Biochemist: The target is 5-formyltetrahydrofolate cyclo-ligase from Bacteroidota: MDKNTLRKVYLEKRRFLSQSEYERRNHLLYHRLIEFQQIHQFHCIHTFIPIKENKEPDTFPFIQYLWSNESNVEVITAISDLNSPILNHVQITEGTTFLENKWGIPEPQNSAPYPINKIDCVLVPMVVGSKTGHRIGYGKGYYDRFLQSCKDTTQFVGVTLGPLLEGDAFAGEFDIPMHSMITPFEVVEIK

The starting nanobody, numbered sequentially, is: QVQLQESGGGLVQAGGSLRLSCAASGSISSSDDFGWYRQAPGKQRELVAAIFDASKISYANSVKGRFTISRDNAANTVYLQMNSLKPEDTAVYYCNVDVDYGFYRLKAYWGQGTQVTVSS

Predicted complex (target, then binder):
């Protein structure tokens, strides 16, 4: 099954999670993210802000945990630029206000640009991932371009709510692999 | 906003044919991904056919060779030609588009569905 077909199939499976299963998986994911941070002690974490209507993994409880419990950790997120295919990156704090744009995507307001070279961990959203560290994202290569610009020591952590695939026949030669995969069900470190 | 309306469902004898239509309105691009899904009673919704990037076509194995997806860009309409229909093709058929908001986000739009019933 090719990448485009897998993306469409797994996006649909995710969108049809019941609300109770979505909440259960996010609760499990939250605890795995906390444990992962406690082991690795990252200082500058780039994360996505979930669109809950799309049943994306809910990273916000983890972000709130960082703000409440790890005062030396900076939290960074991407925002859209309608005039550019390149992601823009800004710091967010507990006081940051989020407003939905015209597509319903929550975006931080009045946040300053943040230098990519300070980021030591990126939580990478994915539709489905493999135990080999490969992912299917939303398409268009935005994250692959962003990850290419990160420093060599930055850890790439794929995050999804579904189980990981065993194989990676879908993976392209130029796709950037993850260093770790985190689901509600397991953490897999690839290197 | 995007709205999708399916038509062309109905009752047909096994071996027969139907053509489903999905009229789309609103802000969509020719490169947005279109799909036909179906849901039989008591089963999960499954992908039947899709058009990716305006031209790349995929079919579920169970319909390959019998169903054909096509698109009329001028009419903003997607079709599903269903030939050699079997009782197991009985389902509500849904049209879907995944619209790329251009920054690692997709939003799904769905039609209301059209019933296809294949009698033995």

None of these binders has been made or assayed, so all structures and outcomes are predictions.

What do Y101L and R105Y do in the binder's CDR3 loop?

Structural biologist: Together they are predicted to stabilize the complex, and this candidate becomes the template. L101 keeps the tyrosine's contacts with target W103 and I105. Y105 still lies against target I51 and I105 but loses arginine's hydrogen bond to the target's I49 backbone, which binder Y104 picks up. Uncharged residues may suit this hydrophobic patch, though neither mutation can be credited alone.

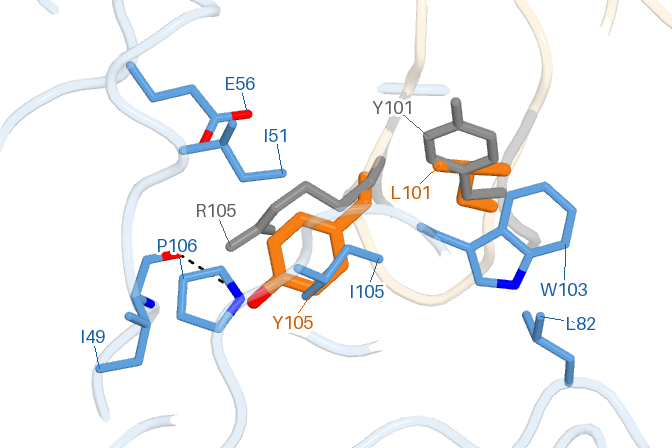
R105Y and Y101L near target I51, W103 and I105, with old side chains gray, new ones orange and target residues blue. The close-ups each come from a single predicted structure, whose polar contacts are dashed; the text counts only contacts that most of the models share.

Biochemist: What about F103W with Y105H?

Structural biologist: Predicted stability is about the same, so the template stays. W103 keeps phenylalanine's contacts with target A78, L87 and Y143 and adds S80. H105 retains the isoleucine contacts and hydrogen-bonds to target E56. The additions bring no evident benefit.

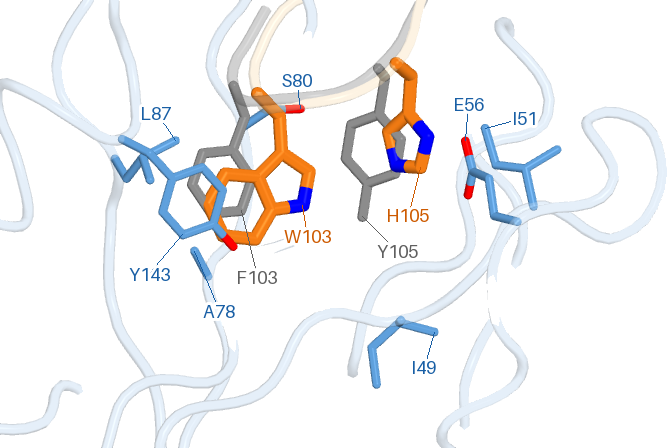
F103W and Y105H near target I51, E56, S80 and L87.

Biochemist: And D53E, in CDR2?

Structural biologist: It is predicted to be neutral and is not kept. Either acid only grazes target N4, so the extra length probably has little to engage.

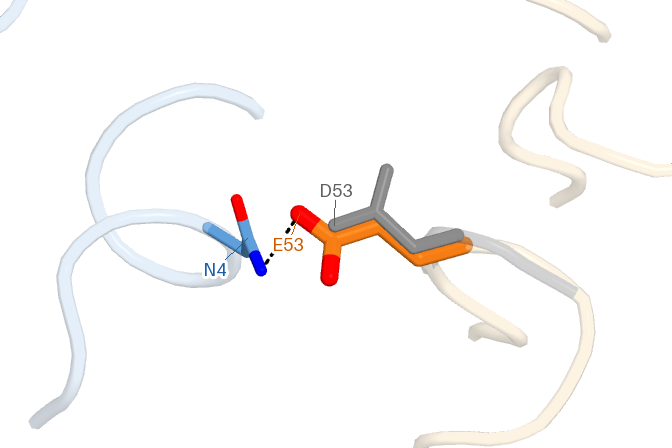
D53E beside target N4.

Biochemist: How does F103W fare alone?

Structural biologist: The complex is predicted to be about as stable, and F103 stays. The larger ring keeps target L87 while trading A78 and Y143 for I79 and S80, apparently an even exchange.

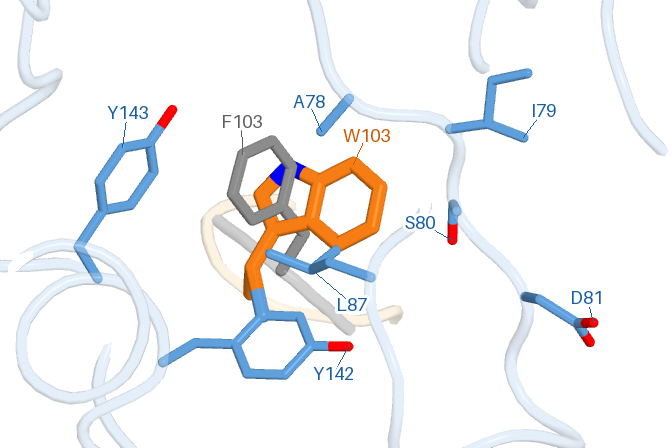
F103W among target A78, I79, S80, L87 and Y143.

Biochemist: What about Y104R, next door?

Structural biologist: This mutation is predicted to stabilize the complex and joins the template. Arginine preserves the hydrogen bond to the target's I49 backbone and the packing against P125, Y138 and Y143, exchanges F48 for I51, and adds a salt bridge to E56. Its long stem seems to stand in for the ring while its charged tip reaches the acid.

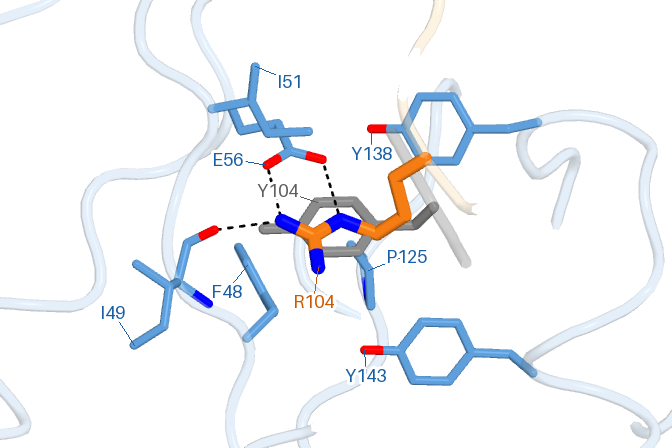
Y104R with target I49, E56, P125 and Y138.

Biochemist: And D100R, Y105H and K107R together in CDR3?

Structural biologist: They are predicted to stabilize the complex greatly, and all three are carried forward. R100 gives up aspartate's salt bridge to target K140 but still rests against that lysine, despite their like charges, and hydrogen-bonds to the target's Y138 backbone. H105 keeps target I51 and I105 while losing W103. R107 maintains the salt bridge to target E53 and adds packing there. The arginines' reach may help, but the contributions cannot be separated.

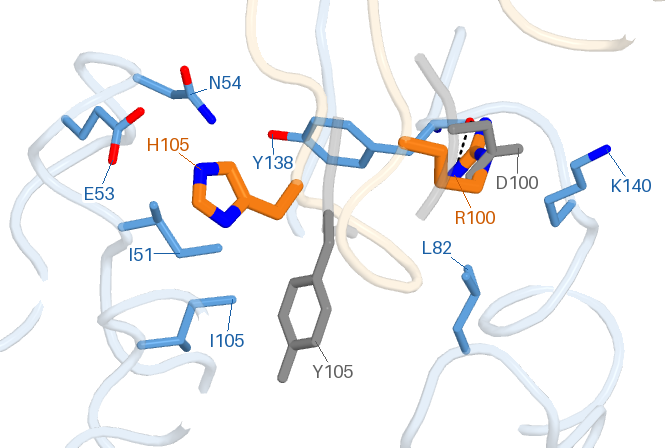
Y105H and D100R near target I51, I105, Y138 and K140.

Biochemist: What does L106D do?

Structural biologist: It is predicted to destabilize the complex, so L106 stays. Leucine touches target L11, and its backbone hydrogen-bonds to target R15 and N54. Aspartate replaces these with a salt bridge to R15, which apparently does not compensate.

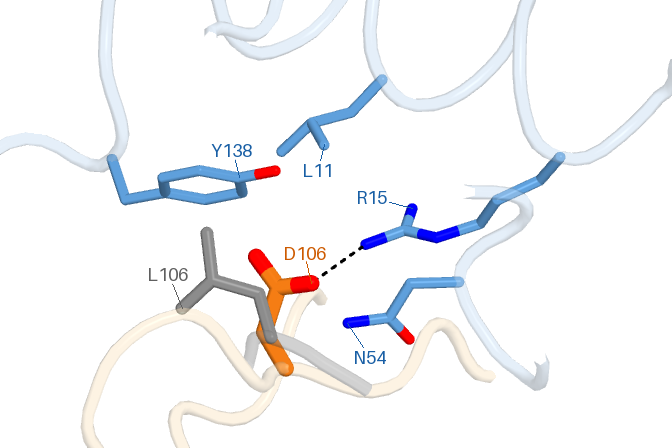
L106D with target L11, R15 and N54.

Biochemist: And R100N?

Structural biologist: Destabilization is predicted, and the template is unchanged. Asparagine loses the hydrogen bond to target Y138 and scarcely reaches K140. The lost contact seems to outweigh any relief from charge repulsion.

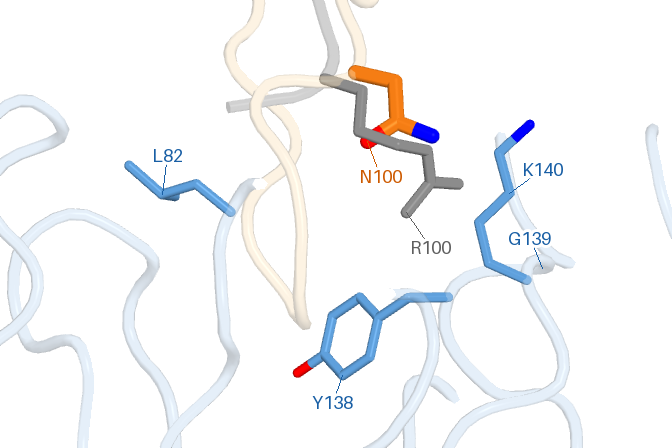
R100N beside target Y138 and K140.

Biochemist: What about F52Y in CDR2, with N96Q and D98F in CDR3?

Structural biologist: This candidate is predicted to destabilize the complex severely and is dropped. In the template, F52 lies against target N4, T5 and K8, N96 hydrogen-bonds to K8, and D98 forms salt bridges with target K8 and R15. The candidate cannot be placed reliably, so its contacts are unknown. Removing the acid is one plausible cause.

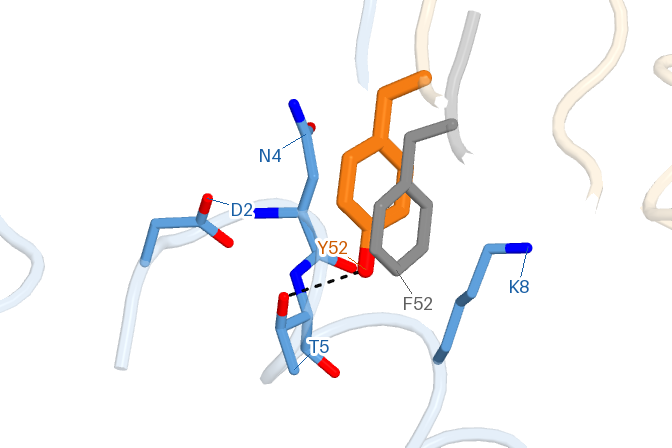
F52Y near target N4, T5 and K8.

Biochemist: And G35N in CDR1, with D98K and A108P?

Structural biologist: These too are predicted to destabilize the complex greatly and are not kept. Template G35 just brushes target K8, and A108 rests on target R15. No dependable binding geometry emerges, but K98 would put a positive charge beside both basic residues, and proline could distort the loop.

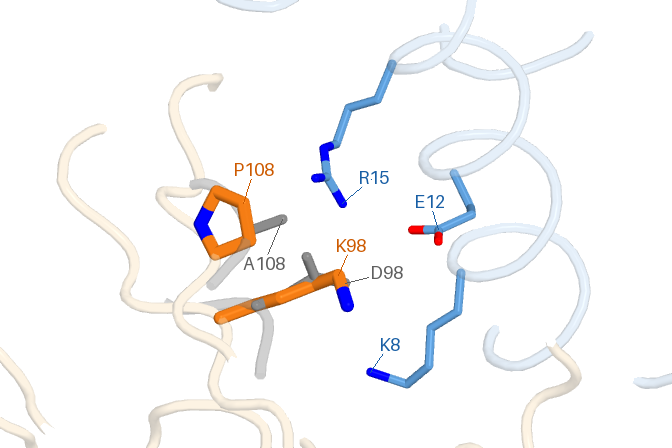
D98K and A108P near target K8, E12 and R15.

Biochemist: How does R100Y compare with the template?

Structural biologist: Predicted stability hardly changes, and R100 stays. Tyrosine loses the hydrogen bond to target Y138 but still packs against K140. Set beside asparagine, this suggests that a side chain large enough to pack there matters more than that bond.

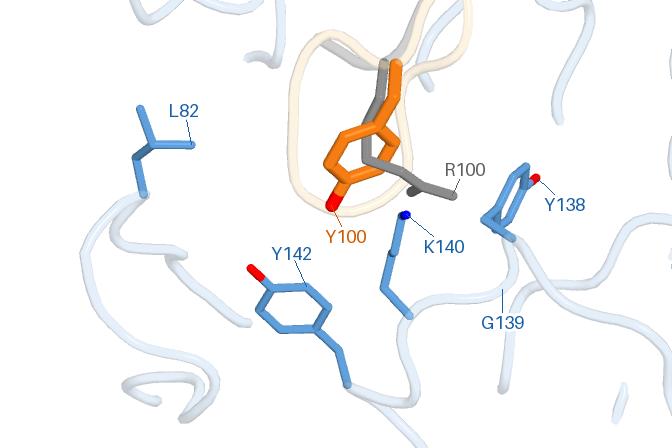
R100Y beside target Y138 and K140.

Biochemist: What about G35P with S58R, in CDR2?

Structural biologist: The pair is predicted to destabilize the complex strongly and is set aside. P35 presses on target K8, while R58 trades serine's hydrogen bond to target T5 for a salt bridge with D2. Binder framework residue L47 loses target K8 and V9. The fit against this helix may be disturbed by either mutation.

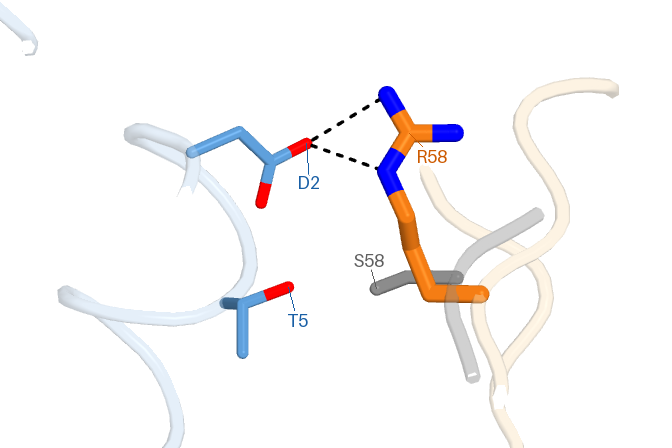
S58R with target D2 and T5.

Biochemist: And F52G alone?

Structural biologist: A large destabilization is predicted, so F52 stays. The ring covers target N4, T5 and K8, whereas glycine makes no lasting contact. That points to packing on this helix as a major support.

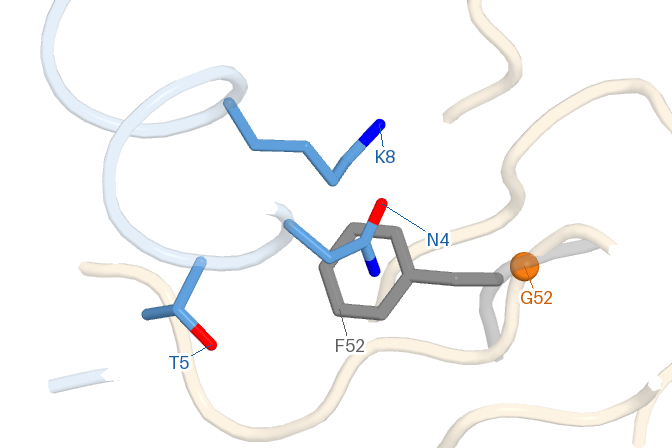
F52G beside target N4, T5 and K8.

Biochemist: What happens with R100V, F103L and A108L?

Structural biologist: They are predicted to destabilize the complex greatly, and the template stands. Its R100 meets target Y138 and K140, F103 sits among target S80, L87, Y142 and Y143, and A108 touches target R15. The candidate's placement is too uncertain for contacts to explain the loss.

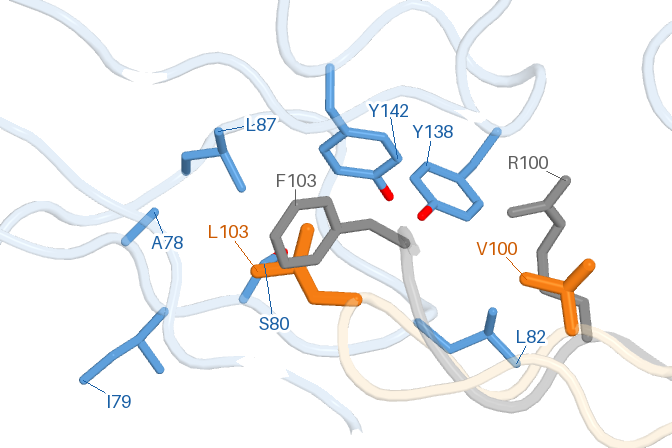
F103L and R100V, overlaid on the template's pose, near target S80, L87, Y138 and Y142.

Biochemist: And F103L with L106V and R107N?

Structural biologist: This combination is predicted to destabilize the complex and is not adopted. L103 loses target L87 and Y143, though it gains K140. V106 loses target L11 and the backbone bond to N54, and N107 gives up the salt bridge to target E53. All three side chains shrink, and any could contribute.

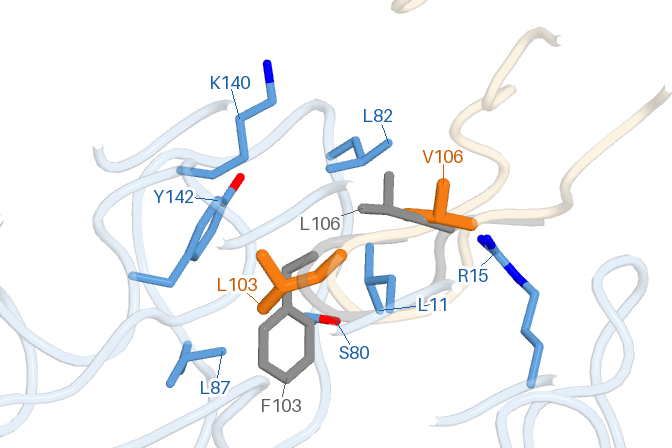
F103L and L106V near target L11, R15, S80 and L87.

Biochemist: What about F52T, H105Q and R107N?

Structural biologist: The complex is predicted to be strongly destabilized, so none is kept. T52 offers a hydrogen bond to target N4 in place of the ring's packing, Q105 only skims target I51 and I105, and N107 again loses target E53. Weakening several patches at once may explain the size of the effect.

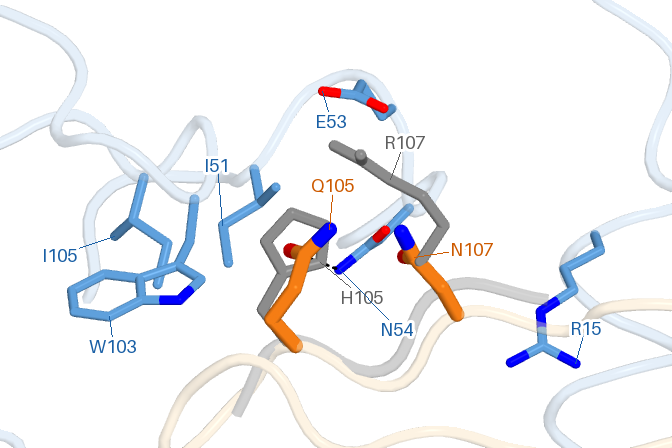
H105Q and R107N near target I51, E53 and I105.

Biochemist: And G102P, in CDR3?

Structural biologist: It is predicted to destabilize the complex, so G102 stays. Glycine hardly meets target L82, while proline packs against both L82 and W103. Those contacts do not explain the result, but the loop may need glycine's backbone freedom.

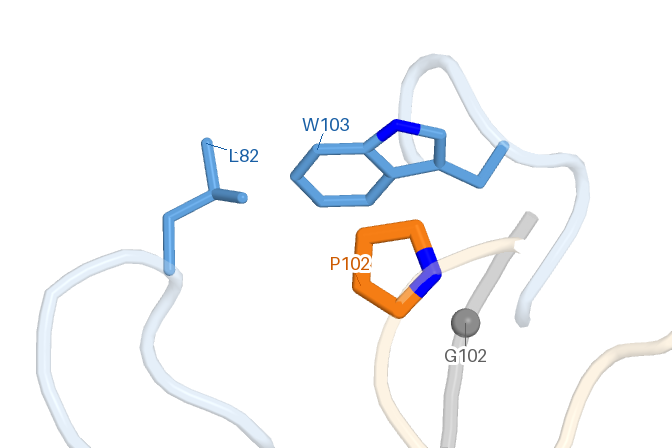
G102P beside target L82 and W103.

Biochemist: Which candidate is best overall?

Structural biologist: The one carrying D100R, Y101L, Y104R, R105H and K107R. Its modelled interface is confident, and these mutations are predicted to stabilize the complex greatly relative to the start: QVQLQESGGGLVQAGGSLRLSCAASGSISSSDDFGWYRQAPGKQRELVAAIFDASKISYANSVKGRFTISRDNAANTVYLQMNSLKPEDTAVYYCNVDVRLGFRHLRAYWGQGTQVTVSS

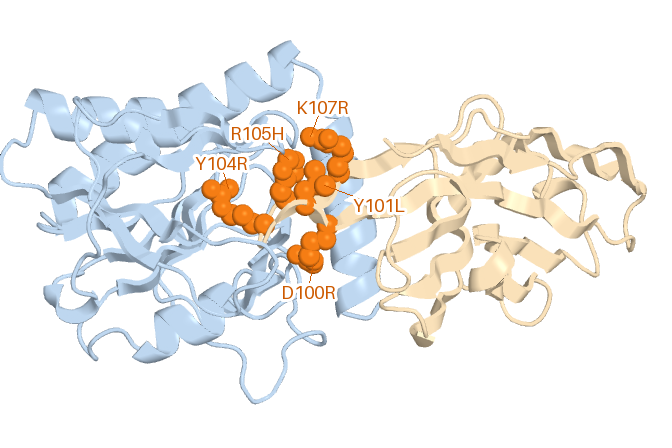
The final complex, with the target pale blue, the binder pale orange and side chains that differ from the start as orange spheres.

Biochemist: So what does this target want from a binder?

Structural biologist: Along the target's N-terminal helix, the predictions favor aromatic packing from binder F52 and a hydrophobic L106. They also support keeping an acidic D98 facing target K8 and R15, and small binder residues at 35, 58 and 108, though that evidence comes only from combined mutations.

Elsewhere in CDR3, they favor a large side chain at 100, glycine at 102, an aromatic at 103 and arginine at 104 to reach target E56. Less certainly, they favor a ring at 105 against the target's isoleucines and a positive charge at 107 for target E53. They argue against stripping away packing, introducing prolines at the loop positions tried, and trading an established fit for a new salt bridge.